Researcher: The target is the ribonuclease VapC from Actinomycetota: MAAVARYLADTSALARLNRPAVDAALSPLIETGQVATCGMVELEVLYSARNPADYARRQQQLRDGFERLAMPDEVWQRALEVQAALARKSAHRGAALPDLLIAATAERHGVTVLHYDHEYELIAAVTEQSVRWIVPSGTADGT

The starting minibinder is: DEEFRKLVEAIKEKFVEYYKEEGDAEKAFEEALKEYGVEDEKLIEEIRKPFQPFLFVFFFKNQ

The two are predicted to dock like this:
């Protein structure tokens, strides 16, 4: 059975939560349990913590409040396949390593990536997986 | 069910009020639970599940 959540939110979307349009689009999905996490997203969210107390708070919230999507070896193998496909187009450096892993995780679990990062369009051109700008491109540039 | 959902939403609102006064998330949650007479540990843990994603959003967007 696939994941209960329908979405996996990339850090590019989460980092923009303070923007009203992103808050309106993303916060209800998170609060109603529709957004999962995974190890790669958790590493990035925790990496951005400002101090040890913030780190511990985020860690507890992620552990207790989110469906965590597994990242077995097949996810890593799929990320390598996608990178190789991009390399055949001379574009393998166009997708950051975390994005490859997040996309492969979402593909395996049948969930849509919520993002604000054009690299997911490049990945989806190879995989045909569902990806979605959390708000239209160009409307939330910057961090 | 609907009654549980309404209770969780009410606790979220009181949490925000208490957090503004205290600045301590654990105390604010405890005070919000007291406001609605929630003392049963099983019920508290049931409330805590939907409360964690709310807390994530609340703190993450205010950075």
């Amino acid at each position: 059975m696939a994941a209960v959540a329908r979405y996996l939110a990339d850090t590019s979307a989460l980092a923009r939560l303070n923007r009203p349009a992103v808050d309106a689009a993303l916060s209800p999905l998170i609060e109603t349990g529709q957004v999962a996490t995974c190890g790669m997203v958790e590493l990035e969210v925790l990496y951005s913590a400002r101090n040890p107390a913030d780190y511990a708070r985020r860690q507890q919230q992620l552990r207790d409040g989110f469906e965590r999507l597994a990242m077995p070896d097949e996810v890593w193998q799929r990320a390598l396949e996608v990178q190789a496909a991009l390399a055949r187009k001379s574009a393998h450096r166009g997708a950051a390593l975390p994005d490859l892993l997040i996309a492969a995780t979402a593909e395996r679990h049948g969930v849509t990536v919520l993002h604000y990062d054009h690299e997911y369009e490049l990945i989806a051109a190879v995989t045909e997986q569902s990806v979605r700008w959390i708000v239209p491109s160009g409307t939330a540039d910057g961090t | 069910d609907e009654e549980f959902r309404k209770l969780v939403e009410a606790i979220k609102e009181k949490f925000v009020e208490y957090y503004k006064e205290e600045g301590d998330a654990e105390k604010a949650f405890e005070e919000a639970l007291k406001e609605y007479g929630v003392e049963d540990e099983k019920l508290i843990e049931e409330i805590r599940k939907p409360f964690q994603p709310f807390l994530f959003v609340f703190f993450f967007k205010n950075q």

Modeller: Every structure and binding effect discussed here is a computed prediction, not a measurement.

Researcher: The first mutant carries Phe59Thr, in binder helix 3, and Gln63Tyr, at the binder's tail. Phe59 rests against target Arg57, while Gln63 hydrogen-bonds to target Arg58 and, through its backbone, Arg50. How does predicted binding change?

Modeller: Predicted binding erodes, so the starting design remains the current lead. Thr59 trades the Arg57 contact for a hydrogen bond to target Gln61, and Tyr63 keeps only the backbone bond. The new bond may not repay those losses.

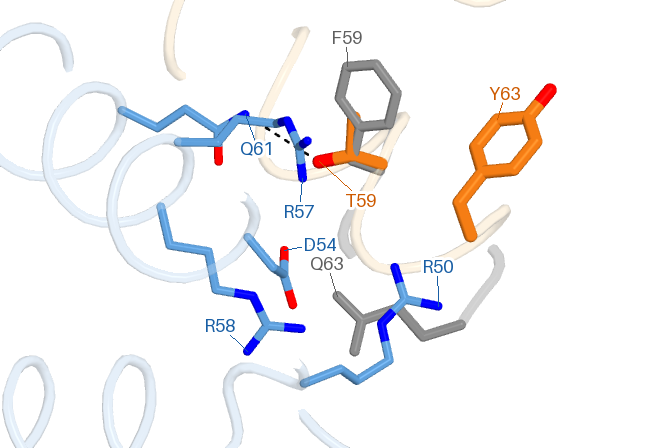
Gln63Tyr and Phe59Thr, with old side chains gray, new ones orange, and target residues including Arg50, Arg57, Arg58 and Gln61 blue. Each close-up shows one of several predicted models, with close polar atoms joined by dashes; only those that persist from model to model count as bonds in the text.

Researcher: In helix 3, Gln52 touches target Asp64 and Gly65; Phe56 meets target Val45, Gln61, Leu62 and Phe66; Phe60 meets target Leu14, Leu17 and Arg58; and Lys61 touches target Leu17 and salt-bridges to Asp23. Do Gln52Met, Phe56Arg, Phe60Leu and Lys61Arg bring stronger predicted binding?

Modeller: No, modelled binding weakens greatly, and no reliable placement emerges. Putting charged arginine into a largely hydrophobic patch is a plausible cause, though four mutations share the blame.

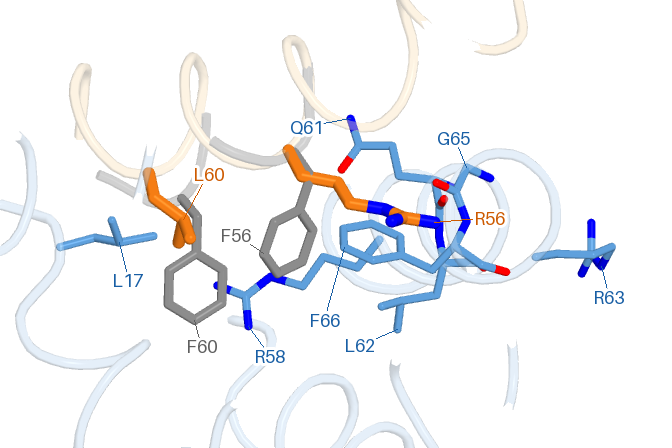
Phe56Arg and Phe60Leu, overlaid on the earlier pose, near target Leu17, Arg58, Leu62 and Phe66.

Researcher: Binder Pro53 sits against target Ile30 and Gly65. Does Pro53Asn, with Phe60Met beside the target's two leucines, weaken or strengthen the predicted grip?

Modeller: Neither, the predicted grip is essentially unchanged, and the pair is not kept. Asn53 hydrogen-bonds to the backbones of Ile30 and Gly65 and reaches target Glu31. Met60 loses target Arg58, and binder Gln52 loses Gly65, so gains and losses may cancel.

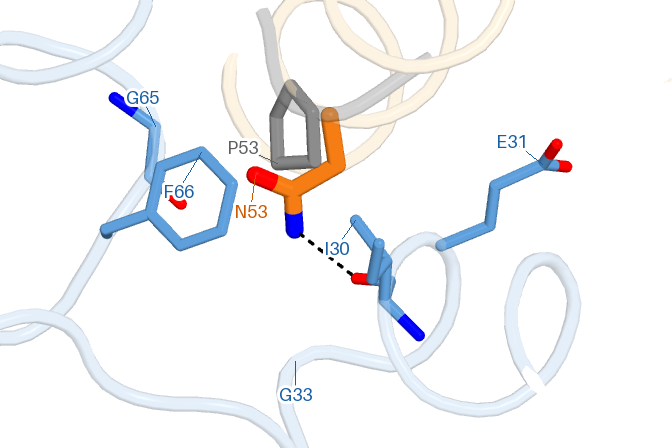
Pro53Asn with target Ile30, Glu31 and Gly65.

Researcher: Take Gln52His, Phe54Tyr, Phe59Tyr and Lys61Arg, all in helix 3. Phe54 only grazes target Glu31, while the others' partners include target Asp64, Arg57 and Asp23, respectively. Is this predicted to bind worse than the current lead?

Modeller: Yes, it is predicted to bind far worse. The substitutions look chemically mild, and without a dependable pose there are no contacts to explain the drop.

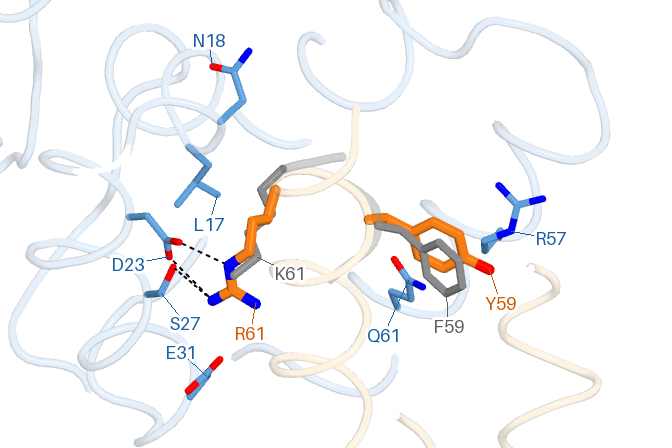
Lys61Arg and Phe59Tyr with target Leu17, Asp23 and Arg57.

Researcher: Binder Leu55 lies against target Gln61, and Phe54 is at the interface's edge, by target Glu31. Are Phe54Ile and Leu55Asp together neutral for predicted binding?

Modeller: No, the prediction is strongly detrimental, with no settled binding position. Aspartate removes hydrophobic surface and favors helices less than leucine does, which may matter, but losing the neighboring ring could too.

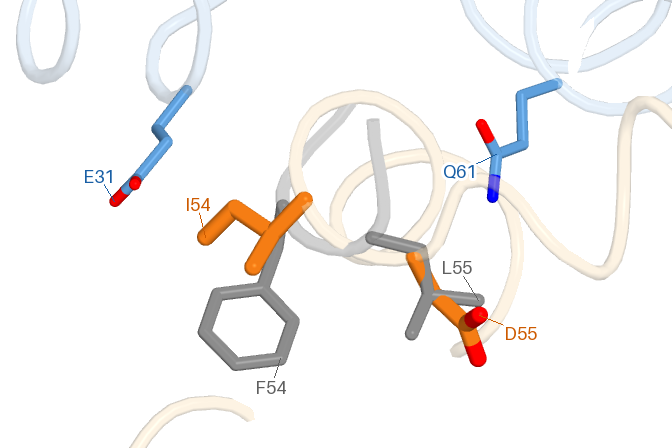
Leu55Asp and Phe54Ile, overlaid on the earlier pose, with target Glu31 and Gln61.

Researcher: Next come Lys49Ser, Phe56Met, Val57Phe and Phe59Met, along helix 3. Lys49 brushes target Gly65, Val57 contacts target Ser27 and Ile30, and the two phenylalanines cover the target's Phe66 patch and Arg57. What happens to modelled binding?

Modeller: Modelled binding erodes severely, leaving the complex's arrangement uncertain. A ring at 57 might crowd the target helix while methionine at 56 fills its site less well, but neither effect is isolated.

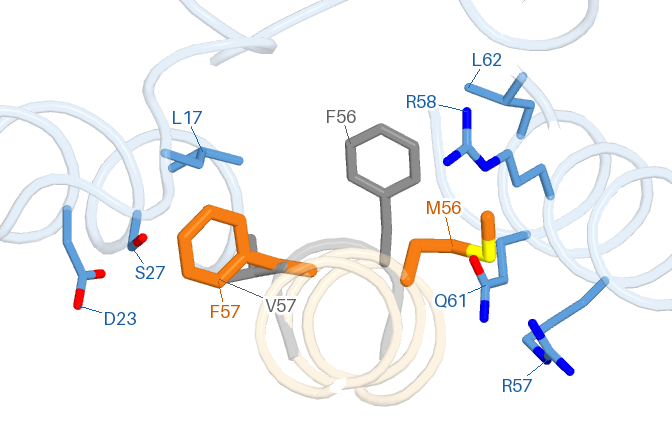
Phe56Met and Val57Phe, overlaid on the earlier pose, near target Ser27, Gln61 and Leu62.

Researcher: Binder Lys49 and Phe54 make only glancing contact with target Gly65 and Glu31. Do Lys49Pro and Phe54Lys produce stronger predicted binding?

Modeller: No, predicted binding weakens sharply, with no trustworthy pose. Such light contacts hardly explain that. Proline may disrupt helix 3, or Phe54 may support the binder's own fold.

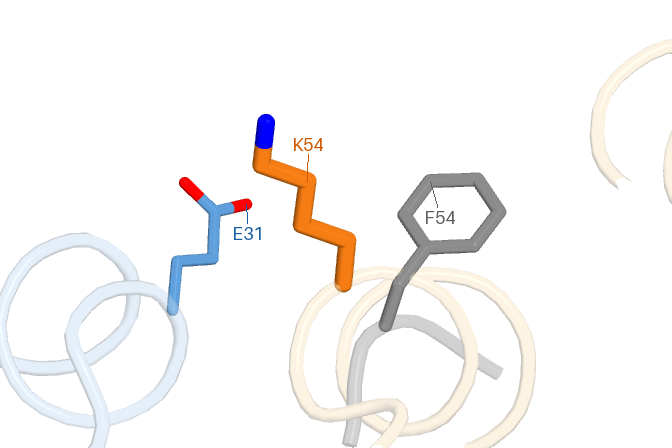
Phe54Lys beside target Glu31.

Researcher: Gln52Ser shortens the residue on target Asp64 and Gly65, while Phe60Trp enlarges the ring on target Leu14, Leu17 and Arg58. Does the computed grip loosen or tighten?

Modeller: Neither, the computed grip is about the same, and the current lead stays. Trp60 keeps its partners, adds target Val45 and hydrogen-bonds to the Leu14 backbone, while Ser52 retains only Asp64. The two changes may offset each other, or both may matter little.

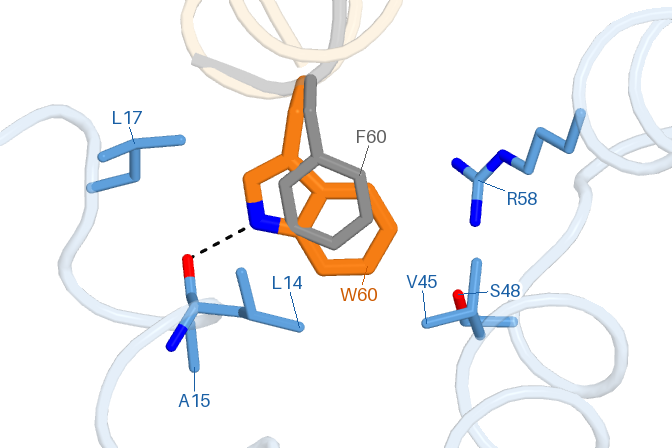
Phe60Trp among target Leu14, Leu17, Val45 and Arg58.

Researcher: Binder Gln52 and Pro53 together cover target Ile30, Asp64 and Gly65. Is the binder expected to be worse after Gln52Val and Pro53Leu?

Modeller: No, it is expected to bind better, and this mutant becomes the current lead. Val52 adds target Gln61 and Leu53 adds target Glu31 and Phe66, although binder Leu55 loses its packing on Gln61. Leucine plausibly suits the nonpolar surface of Ile30 and Phe66, and replacing proline may steady the helix, but the credit belongs to the pair.

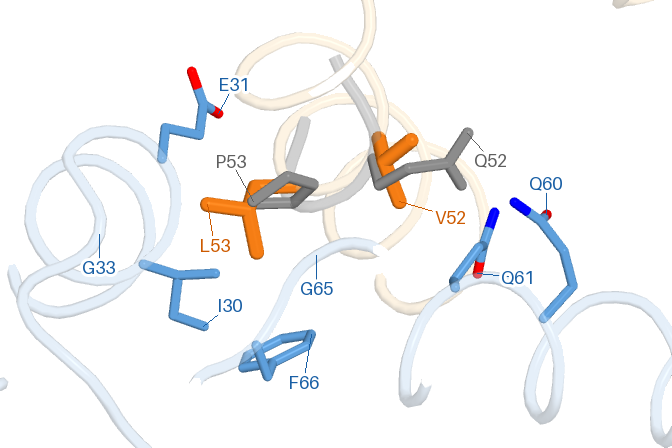
Pro53Leu and Gln52Val with target Ile30, Glu31, Gln61 and Phe66.

Researcher: Binder Phe56 now meets target Val45, Gln61 and Phe66, Val57 touches target Ser27 and Ile30, Lys61 pairs with target Asp23, and Gln63 bonds to target Arg58. Is combining Phe56Tyr, Val57Ala, Lys61Met and Gln63His neutral in the prediction?

Modeller: No, it is predicted to be highly detrimental, and the binder cannot be placed reliably. Methionine cannot form the salt bridge, alanine offers less surface, and tyrosine brings a hydroxyl to a greasy patch. Any of these could contribute.

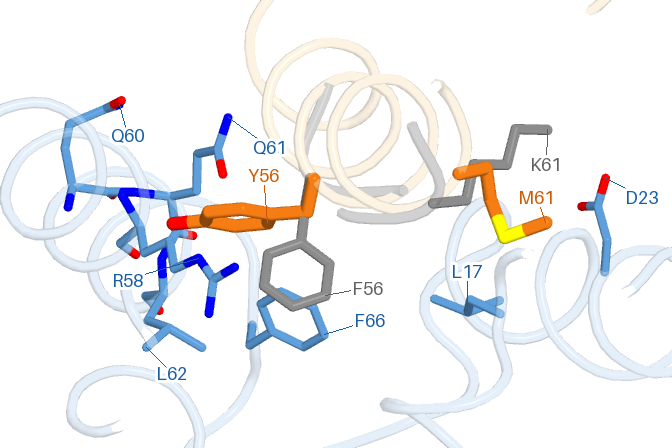
Phe56Tyr and Lys61Met, overlaid on the earlier pose, near target Leu17, Asp23, Gln61 and Phe66.

Researcher: Binder Leu53 contacts target Ile30, Glu31, Gly65 and Phe66, and Phe59 still leans on target Arg57. How do Leu53Trp and Phe59Tyr alter predicted binding?

Modeller: They erode predicted binding greatly. Trp53 reaches target Thr32 and Gly33 and bonds to the Gly65 backbone, while Tyr59 stays on Arg57. Binder Phe60 gains target Val45, but Val52 loses target Asp64. These contacts do not explain so large a fall, though the bulky indole may shift how the helix sits.

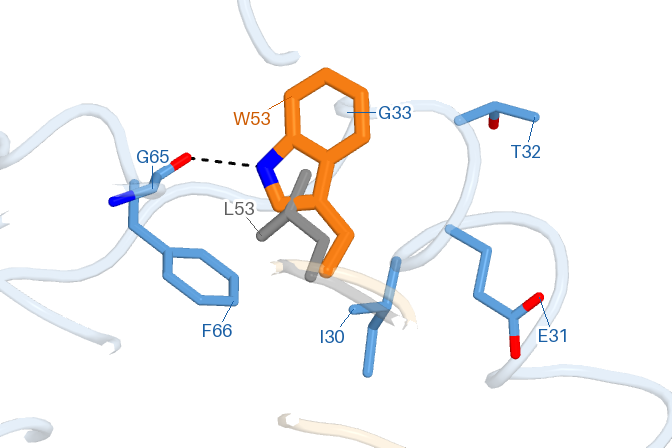
Leu53Trp with target Ile30, Thr32, Gly33, Gly65 and Phe66.

Researcher: Ala25, in binder helix 2, has no consistent target contact, while Phe60 touches target Leu14, Leu17 and Arg58. Do Ala25Ile and Phe60Met give stronger modelled binding than the current lead?

Modeller: Yes, modelled binding is stronger, and both are carried forward. Ile25 reaches target Arg57, while Met60 keeps the two leucines and gives up Arg58. Bringing helix 2 into the interface may be the benefit, although neither mutation appears alone.

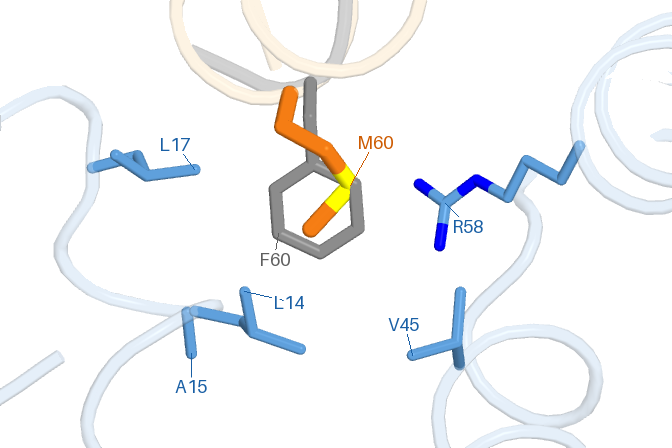
Phe60Met beside target Leu14, Leu17 and Arg58.

Researcher: Phe4, in binder helix 1, makes no lasting target contact, and Val57 lies on target Ser27 and Ile30. Do Phe4Arg and Val57Ile weaken or strengthen the predicted hold?

Modeller: Neither, the predicted hold is essentially unchanged, so this mutant is set aside. Arg4 finds no steady partner and Ile57 keeps the same ones. Binder Tyr19 gains target Arg57, Ile25 gains target Gln60 and Gln61, and binder Glu9 no longer sits near the like-charged target Glu31, all apparently to little net effect.

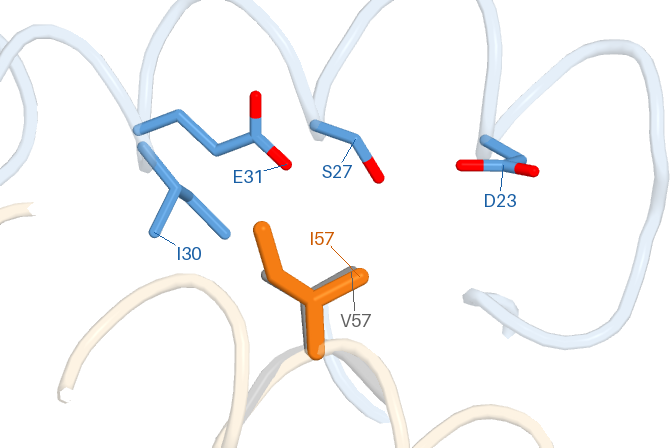
Val57Ile with target Ser27, Ile30 and Glu31.

Researcher: Consider Glu26Asp in helix 2, with Leu55Thr, Val57Ile and Phe59Asp in helix 3. Glu26 lacks a steady target partner, Leu55 skims target Gln61, Val57 touches target Ser27 and Ile30, and Phe59 rests on target Arg57. Is predicted binding worse?

Modeller: No, predicted binding is better, and all four join the current lead. Asp59 salt-bridges to Arg57, Asp59 and Thr55 both hydrogen-bond to Gln61, Asp26 bonds to target Gln60, and Ile57 adds target Glu31. Binder Tyr19 also bonds to and lies against Arg57, and Ile25 gains Gln60, while Phe54 and Phe56 lose target Glu31 and Leu62, respectively. Short polar side chains probably suit this arginine- and glutamine-bearing stretch, though no single mutation can be credited.

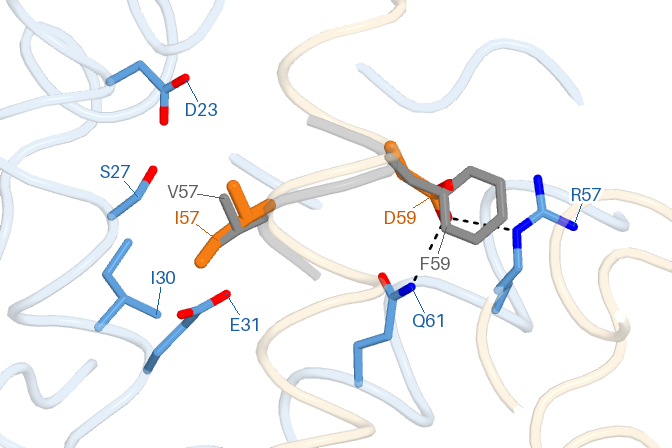
Val57Ile and Phe59Asp with target Ser27, Ile30, Glu31, Arg57 and Gln61.

Researcher: Binder Ile25 now lies against target Gln60 and Gln61, and Lys61 touches target Leu17 and Asn18 while pairing with Asp23. Are Ile25His and Lys61Tyr neutral for computed binding?

Modeller: No, computed binding suffers badly, and no convincing pose remains. Tyrosine cannot supply the positive charge that complements Asp23, a likely cost, though histidine may also fit poorly at 25.

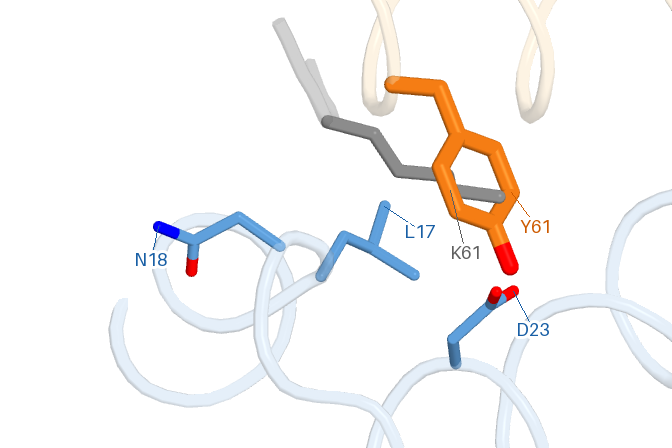
Lys61Tyr, overlaid on the earlier pose, with target Leu17, Asn18 and Asp23.

Researcher: Binder Phe56 covers target Val45, Gln61 and Phe66, and Met60 covers target Leu14 and Leu17. Briefly, what do Phe56Leu and Met60Gln do to predicted binding?

Modeller: Predicted binding drops steeply. Leu56 no longer reaches Val45, and Gln60 on the binder loses Leu14. Binder Leu53 also loses target Glu31, and Gln63 its bond to target Arg58. A smaller residue and a more polar one probably leave the hydrophobic surface poorly covered.

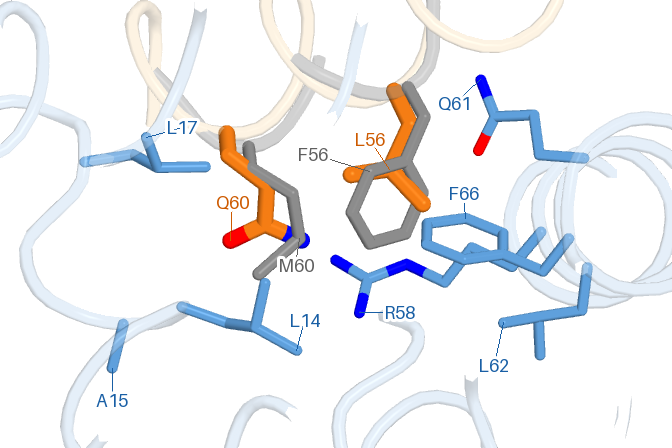
Phe56Leu and Met60Gln with target Leu14, Leu17, Gln61 and Phe66.

Researcher: Tyr19, in binder helix 1, bonds to target Arg57, and Thr55 to target Gln61, while Leu53 and Ile57 both contact target Ile30 and Glu31. Do Tyr19Phe, Leu53Pro, Thr55Glu and Ile57Val bring stronger predicted binding?

Modeller: No, predicted binding is far weaker. Phe19, lacking the hydroxyl, leaves Arg57. Pro53 and Val57 lose Glu31, and Pro53 also loses target Phe66, though Glu55 still bonds to Gln61. Binder Lys12 loses its salt bridge to Glu31, and Ile25 shifts from the target glutamines to Arg57. The losses probably add up.

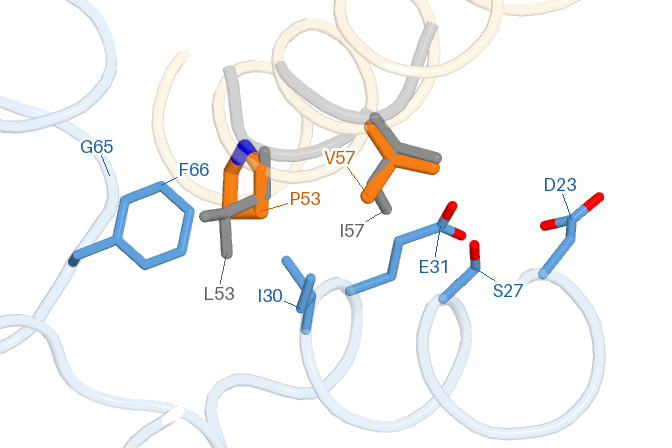
Leu53Pro and Ile57Val with target Ser27, Ile30, Glu31 and Phe66.

Researcher: Which design comes out best overall?

Modeller: The one carrying Ala25Ile, Glu26Asp, Gln52Val, Pro53Leu, Leu55Thr, Val57Ile, Phe59Asp and Phe60Met. It is predicted to bind far better than the start, with a confidently modelled interface.

Its sequence is: DEEFRKLVEAIKEKFVEYYKEEGDIDKAFEEALKEYGVEDEKLIEEIRKPFVLFTFIFDMKNQ

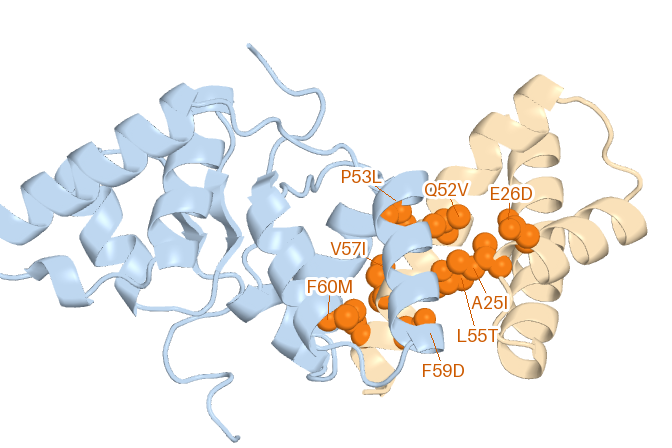
The whole final complex, with the target pale blue, the binder pale orange, and side chains that differ from the start as orange spheres.

Researcher: What does this target want from a binder?

Modeller: The predictions favor a hydrophobic face on helix 3: valine at 52, leucine at 53 and isoleucine or valine at 57 around target Ile30 and Asp64, phenylalanine at 56 on target Val45 and Phe66, and methionine or an aromatic residue at 60 over target Leu14 and Leu17.

Around that face, they favor polar partners. Binder Tyr19, Asp26, Thr55 and Asp59 engage target Arg57, Gln60 and Gln61, with binder Ile25 packed alongside and Gln63 bonded to target Arg58. Binder Lys12, Arg48 and Lys61 pair with target Glu31, Asp64 and Asp23, respectively.

They argue against replacing binder Phe54, Phe56 or Lys61, since every mutant that does so has much weaker predicted binding. They also discourage proline at 49, tryptophan at 53, an acidic residue at 55 and glutamine at 60. All of these mutations come in combinations, so each single-position preference remains an inference.